User: What chemical problem does this site on the SH3b domain-containing protein from Gemmatimonadota pose for a 79-residue minibinder?

Target: MPGGFRSPGATGGAILAAPDGDTLAVAAPSSEVEVMRREGSWVRVRLEGWMWMPESEGAQADPAEAPTALEPQALQGAPEDHVGRVVAWSLQFISLERAEAVRTDFFEGEPFLLARFGGSDGPFVYVAVPPDRLTEVDGLVPLERIDVTGRIRTGASALTGAPIIDLITLDRSREEE

Starting binder: SHEEVRREFEEVMRKVDEVREENEELVEGDPEIRGAFEFLEKIRRAFYSTSDLGNRYDLLGLARGVFRYAQLLIEQRLR

A model of the two together, with the target as the first chain:
């Protein structure tokens, strides 16, 4: 069992690489950190949150990274083993949704596509869309086929078990009328 | 509110049940349509398994989206 959650307090919030080591981060006084273990006066902690990391500036997918041949069904057995891998999926678009105040798989208000993988028996999947790319998707029509590459966020969402990928590319496979 | 989201979710699922009953043979015989209704049942179970208001609003939105999708599939088959 973890040691519980605590606030850093007004005088301390630095999370160090080691006791008396380099500062890795400074947790806000109002944040919650999870206590992993205690060693004397030192406490090993975990802070969970979201960080802005646009593809052009932060740790991003290697543009040369080839998609892995993983399908949604392969993720079910080990949903966290494939996090961070890139996949290329042919999907049927269902709807553009926004996450309410969900604190597990999505940030509040995060836009995502609800879609279905492959053929008639394929599983449902979610494609998280960066808010600044909404114009790429707001014109999609239900039942439209789209070709998506994305980075696996989780192989199984907490609410429904459907996998979540973070959008990298989207191409519309629309036929002529 | 919890009461509002429960009422709206139950209304959606009542319509889901009605459409399934009206199209029973098609739903049972078509794997794509059947899968949509099976996913709606997963959503229903998840709704009553959580007490978190935000999770319930998310599940309501998903139920609406999947239901609309199922209706479109049925309409395509009946043309």
């Amino acid at each position: 069992m973890p040691g519980g959650f605590r606030s850093p307090g007004a005088t301390g919030g630095a999370i160090l690489a080691a006791p008396d080591g380099d500062t890795l981060a400074v947790a806000a006084p109002s944040s919650e950190v999870e206590v992993m273990r205690r060693e004397g006066s030192w406490v090993r902690v975990r802070l969970e949150g979201w960080m802005w990391m646009p593809e052009s500036e932060g740790a991003q997918a290697d543009p040369a990274e080839a998609p892995t041949a993983l399908e949604p069904q392969a993720l079910q057995g080990a949903p966290e083993d494939h996090v961070g891998r890139v996949v290329a999926w042919s999907l049927q678009f269902i709807s553009l949704e926004r996450a309410e105040a969900v604190r597990t798989d999505f940030f509040e208000g995060e836009p995502f596509l609800l879609a279905r993988f492959g053929g008639s028996d394929g599983p449902f999947v979610y494609v998280a869309v960066p808010p600044d790319r909404l114009t790429e998707v707001d014109g999609l029509v239900p039942l439209e086929r789209i070709d998506v590459t994305g980075r696996i966020r989780t192989g199984a969402s907490a609410l429904t078990g459907a996998p979540i990928i973070d959008l990298i590319t989207l191409d519309r496979s629309r036929e002529e009328e | 509110s919890h009461e509002e989201v429960r009422r709206e979710f139950e209304e959606v699922m009542r319509k889901v049940d009605e459409v399934r009953e009206e199209n029973e043979e098609l739903v049972e015989g078509d794997p794509e349509i059947r899968g949509a209704f099976e996913f709606l049942e997963k959503i229903r179970r998840a709704f009553y398994s959580t007490s978190d208001l935000g999770n319930r609003y998310d599940l309501l939105g998903l139920a609406r989206g999947v239901f609309r999708y199922a209706q479109l599939l049925i309409e395509q088959r009946l043309r």

Expert: Its strands and loops mix hydrophobic side chains with charges of both signs. A binder has to cover the greasy parts without stranding polar groups away from water. All structures and outcomes here are model predictions, so experiments might show something different.

User: Does the binder mutation tyrosine 69 to arginine, in helix 3, strengthen or weaken the complex?

Expert: It is predicted to weaken it. Tyr69 hydrogen-bonds to the target's Gln92 and Arg116 and rests against Ile94, Phe124 and Leu143. The variant has no reliable placement, probably because arginine trades that ring for a positive charge near Arg116.

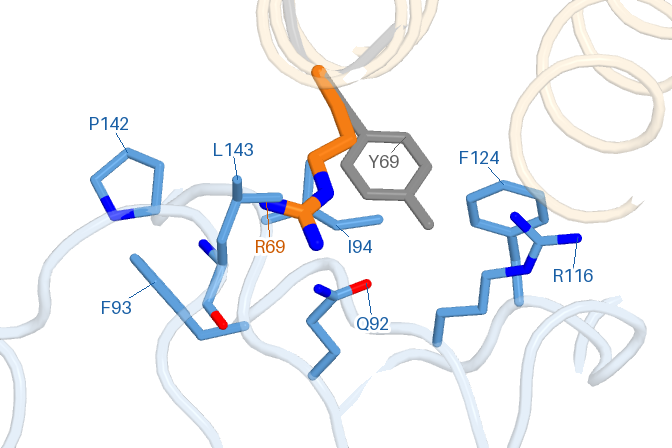
Tyrosine 69 to arginine, overlaid on the earlier pose near the target's Gln92 and Arg116, with the old side chain gray, the new orange and target residues blue. Throughout, dashed lines are the polar contacts of just the one model drawn; the text goes by what most predictions agree on, which may be fewer bonds.

User: With glycine 54 to alanine and leucine 72 to glutamate, both in helix 3, is binding predicted to be stronger?

Expert: No, it appears weaker, and the pose becomes uncertain. Gly54 grazes the target's Glu100 to Val102, while Leu72 lies against Pro142. Either crowding from the methyl or charge on a nonpolar contact could be responsible.

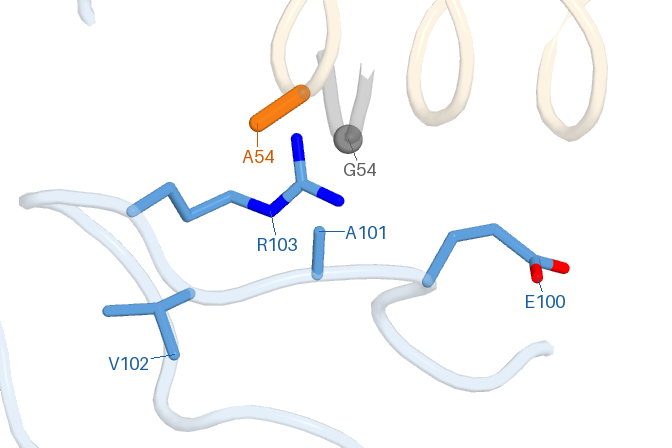
Glycine 54 to alanine beside the target's Glu100, Ala101 and Val102.

User: Would asparagine 55 to alanine, in helix 3, hurt the binder's grip?

Expert: No, the model expects it to improve, so Ala55 is carried forward. Both side chains touch the target's Leu159, which a methyl plausibly suits better than an amide. The binder's Asp52 also gains contact with the target's Arg103, and Asp58 a hydrogen bond to the Ala101 backbone.

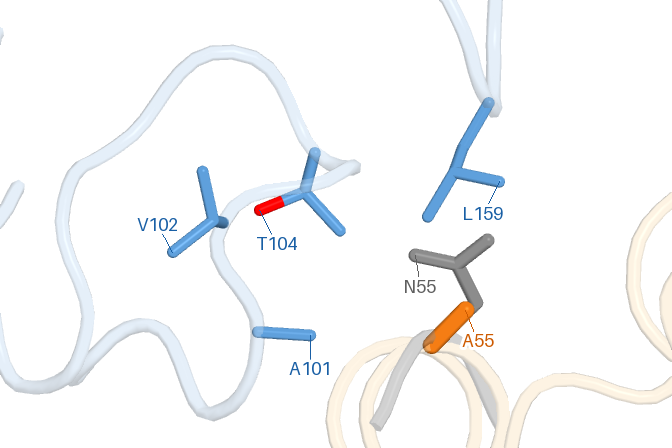
Asparagine 55 to alanine near the target's Ala101 and Leu159.

User: Do proline 31 to alanine in helix 2 and aspartate 58 to alanine in helix 3 reduce affinity?

Expert: Yes, predicted affinity falls sharply, with no dependable pose. Pro31 only brushes the target, whereas Asp58 hydrogen-bonds to the backbone of its Glu100 and Ala101. Losing those bonds is the likelier cause, though the mutations come together.

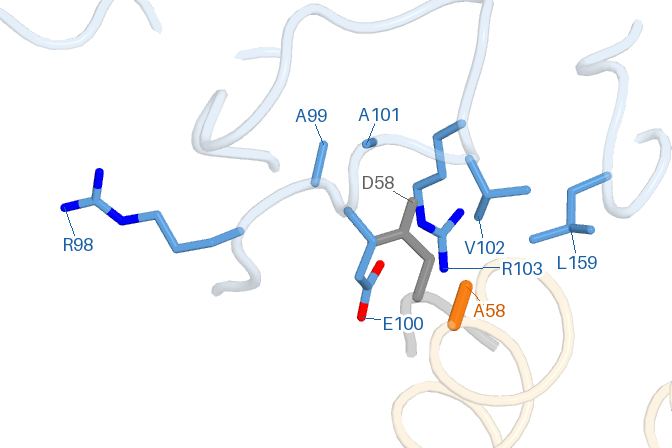
Aspartate 58 to alanine beside the target's Ala99, Glu100 and Ala101.

User: True or false: aspartate 58 to serine would outperform the running best.

Expert: False, it is predicted to underperform. Serine keeps the bond to the target's Glu100 backbone but loses the one to Ala101, along with packing on Ala99, Glu100 and Thr104. A short hydroxyl seems an incomplete substitute for the branched carboxylate.

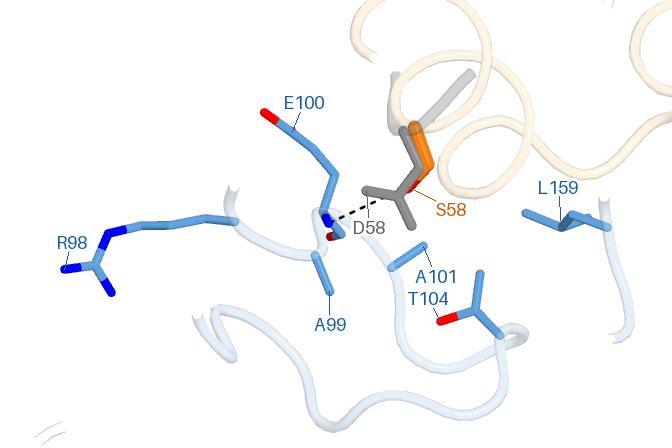
Aspartate 58 to serine near the target's Glu100 and Ala101.

User: Is proline 31 to leucine, alanine 46 to methionine, tyrosine 69 to glutamate and leucine 72 to tyrosine better, worse or the same?

Expert: Much worse in predicted binding, with no trustworthy pose. The binder's Pro31 and Ala46, in helix 2, and Leu72 make only glancing contacts in the running best. Replacing the well-connected Tyr69 ring with a charge is the main suspect, but this round cannot isolate it.

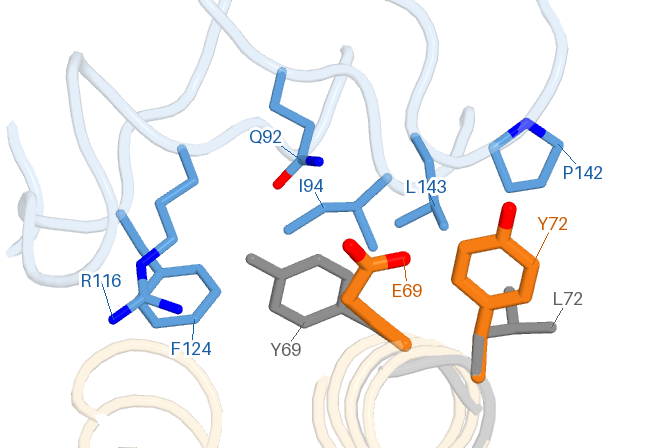
Tyrosine 69 to glutamate and leucine 72 to tyrosine, overlaid on the earlier pose near the target's Arg116 and Leu143.

User: Do threonine 50 to glutamate, in a loop, and tyrosine 57 to arginine, in helix 3, strengthen or weaken the complex?

Expert: They strengthen it in the model, and both are kept. Thr50 has no stable partner, but Glu50 forms a salt bridge with the target's Arg103. Arg57 retains tyrosine's packing against the target's Glu100 and adds a salt bridge to it. Complementary charge probably helps, though neither mutation can claim the gain alone.

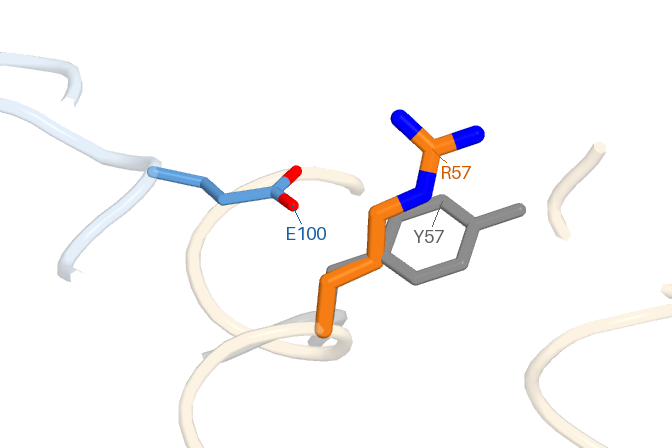
Tyrosine 57 to arginine beside the target's Glu100.

User: Is the leucine 72 to alanine variant predicted to bind more strongly?

Expert: No, it appears to bind more weakly. Leu72 now sits against the target's Leu143, which alanine hardly reaches, suggesting that nonpolar bulk is useful here.

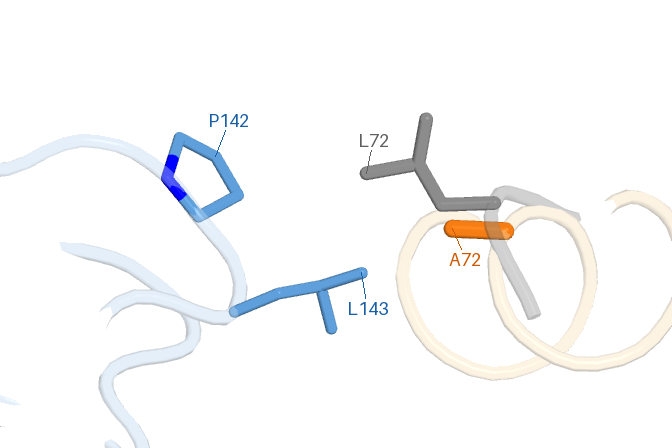
Leucine 72 to alanine near the target's Pro142 and Leu143.

User: Would leucine 62 to lysine, in helix 3, hurt the grip?

Expert: Yes, it is expected to weaken binding greatly, leaving no convincing pose. Leu62 nestles among the target's Phe112, Leu114, Tyr126 and Leu159. Lysine would presumably have to shed water there with no countercharge to compensate.

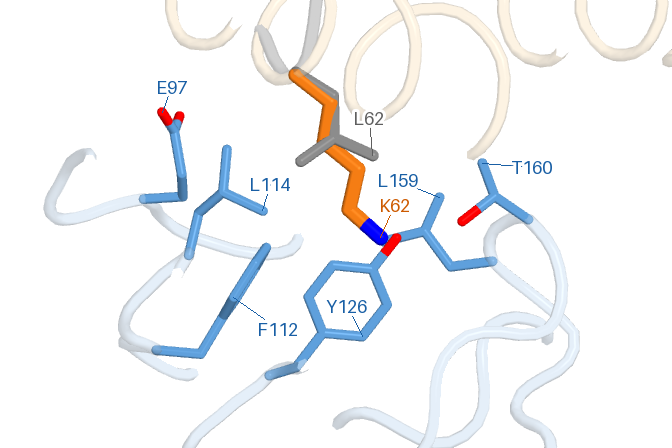
Leucine 62 to lysine, overlaid on the earlier pose by the target's Phe112, Leu114 and Tyr126.

User: Do glutamate 32 to arginine, glycine 35 to proline, phenylalanine 39 to tyrosine and leucine 73 to glutamate reduce affinity?

Expert: Yes, computed affinity drops steeply and the placement becomes unreliable. In helix 2, Glu32 makes a backbone hydrogen bond with the target's Arg116, Gly35 skims Phe124, and Phe39 contacts Phe124 and Thr160. Leu73, in helix 3, grazes the target's Leu143. Proline could distort the helix, but any of these mutations may contribute.

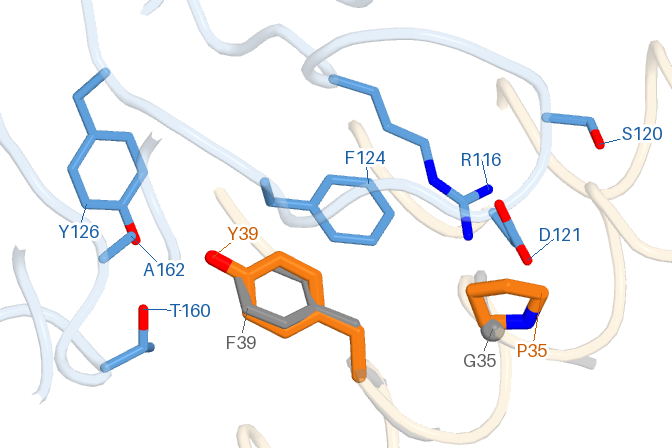
Phenylalanine 39 to tyrosine and glycine 35 to proline, overlaid on the earlier pose near the target's Phe124 and Thr160.

User: True or false: valine 5 to alanine, glutamate 32 to tryptophan, glycine 61 to arginine and leucine 62 to isoleucine would outperform the running best.

Expert: True, by prediction, and all four are carried forward. Trp32 preserves the backbone bond and lies against the target's Arg116, Gly118 and Gly122. In helix 3, Gly61 scarcely reaches the target's Glu97, whereas Arg61 packs against it, bonds to the Arg98 backbone and forms a salt bridge with Glu100. Ile62 keeps the hydrophobic contacts except Leu159, and position 5, in helix 1, has no lasting contact either way. The tryptophan and arginine look the likeliest contributors, but neither is isolated.

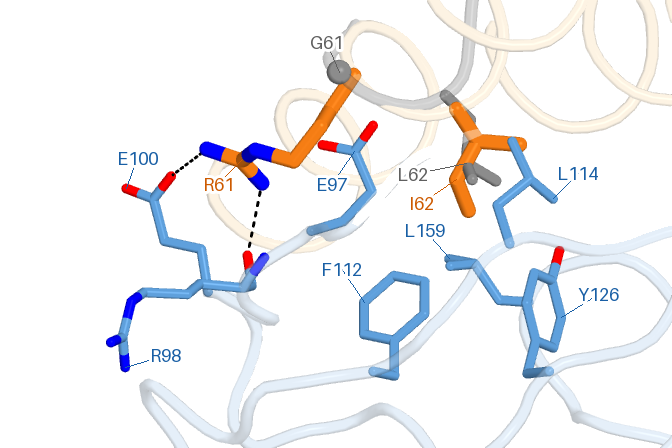
Leucine 62 to isoleucine and glycine 61 to arginine near the target's Glu97, Glu100 and Phe112.

User: Is glycine 35 to phenylalanine, isoleucine 43 to leucine, glutamate 50 to glutamine and leucine 73 to lysine better, worse or the same?

Expert: Far worse, the model predicts. Phe35 adds packing on the target's Arg116 and Asp121 to Phe124, and Leu43, also in helix 2, settles against Thr160. Gln50 and Lys73 touch only lightly, and Glu50 already lacks a steady partner in the running best. The binder's Phe39 loses Thr160 and Arg57 its salt bridge, but the contacts do not clearly explain so large a drop.

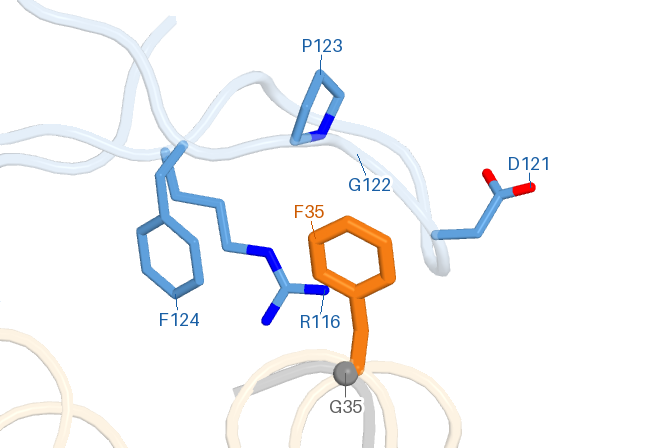
Glycine 35 to phenylalanine by the target's Arg116, Asp121 and Phe124.

User: Do glutamate 8 to arginine, aspartate 52 to serine, arginine 61 to glycine and tyrosine 69 to glutamate strengthen or weaken the complex?

Expert: They severely weaken the modelled complex, which has no credible pose. Glu8, in helix 1, has no steady contact, while Asp52, in a loop, leans on the target's Arg103. Removing the Arg61 and Tyr69 side chains together probably costs the most.

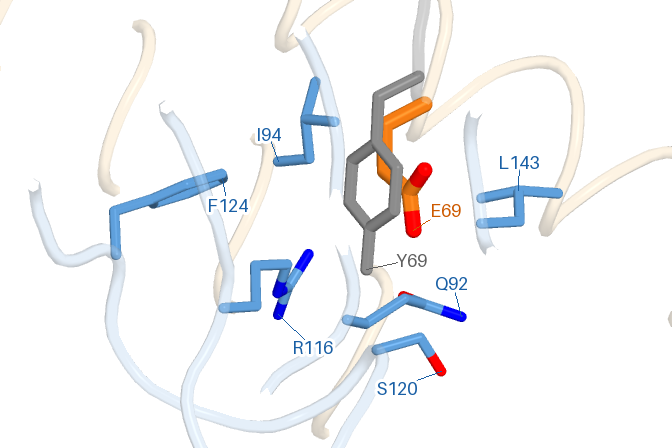
Tyrosine 69 to glutamate near the target's Gln92, Ile94 and Arg116.

User: With tryptophan 32 to aspartate and alanine 55 to aspartate, is binding predicted to be stronger?

Expert: No, it appears weaker. Asp32 retains the backbone bond to the target's Arg116 but loses tryptophan's packing, and Asp55 puts a charge against the target's Leu159. Either could account for the decline.

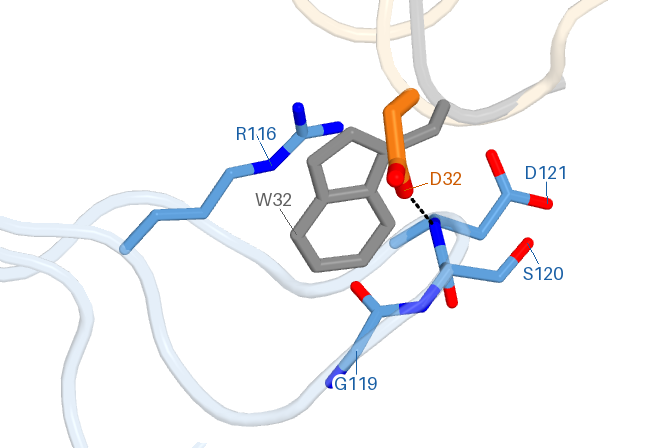
Tryptophan 32 to aspartate near the target's Arg116 and Ser120, with the old binder overlaid on the new pose.

User: Would lysine 42 to histidine, in helix 2, hurt the grip?

Expert: No, predicted binding holds about steady, and the running best stays. Lys42 just brushes the target's Thr160, while histidine packs against it and bonds to its backbone. The binder's Arg57 loses its salt bridge, which may offset that gain.

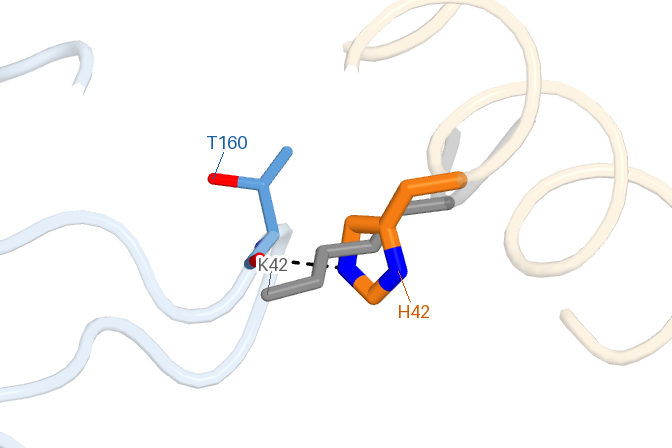
Lysine 42 to histidine beside the target's Thr160.

User: Does glutamate 50 to phenylalanine reduce affinity?

Expert: No, computed affinity is about the same, so the mutation is not kept. Unlike the unpartnered glutamate, Phe50 lies against the target's Arg103 and Leu159, and the binder's Ala55 regains Leu159. Why the added contact brings no benefit is unclear.

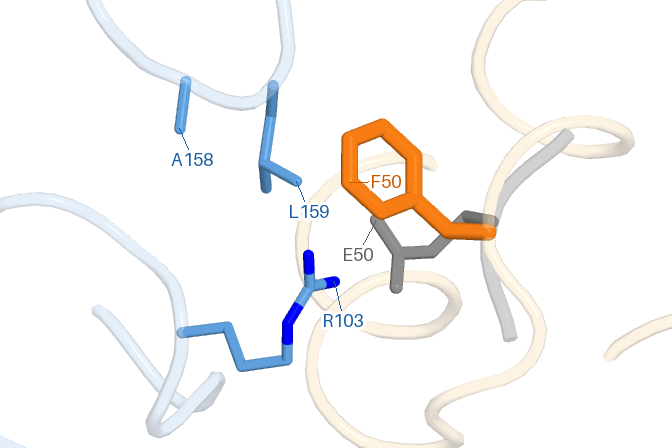
Glutamate 50 to phenylalanine near the target's Arg103 and Leu159.

User: Which design is best overall?

Expert: The one from round 11, carrying Ala5, Trp32, Glu50, Ala55, Arg57, Arg61 and Ile62. It is predicted to bind far better than the start, with a confidently modelled interface.

Final binder: SHEEARREFEEVMRKVDEVREENEELVEGDPWIRGAFEFLEKIRRAFYSESDLGARRDLLRIARGVFRYAQLLIEQRLR

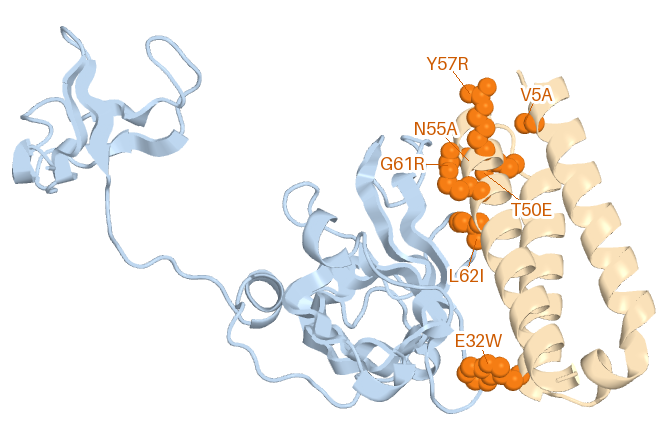
The final complex, with the target pale blue, the binder pale orange and side chains that differ from the start as orange spheres.

User: What does this target want from a binder?

Expert: The predictions favor an interface carried mainly by helix 3. That means leucine or isoleucine at 62 against the target's Phe112, Leu114 and Tyr126, Tyr69 bonding to Gln92 and Arg116, and nonpolar bulk at 72 against Leu143. They also favor the binder's Asp58 for holding the target's Glu100 and Ala101 backbone, and alanine over asparagine at 55.

With less certainty, since they arrive alongside other mutations, they favor arginines at 57 and 61 facing the target's Glu100, and Trp32 lying over its Arg116, with the original Phe39 still covering Phe124. They disfavor charge at binder positions 62 and 69 and shorter side chains at 58 and 72, while extra contacts at 42 or 50 bring no clear predicted gain.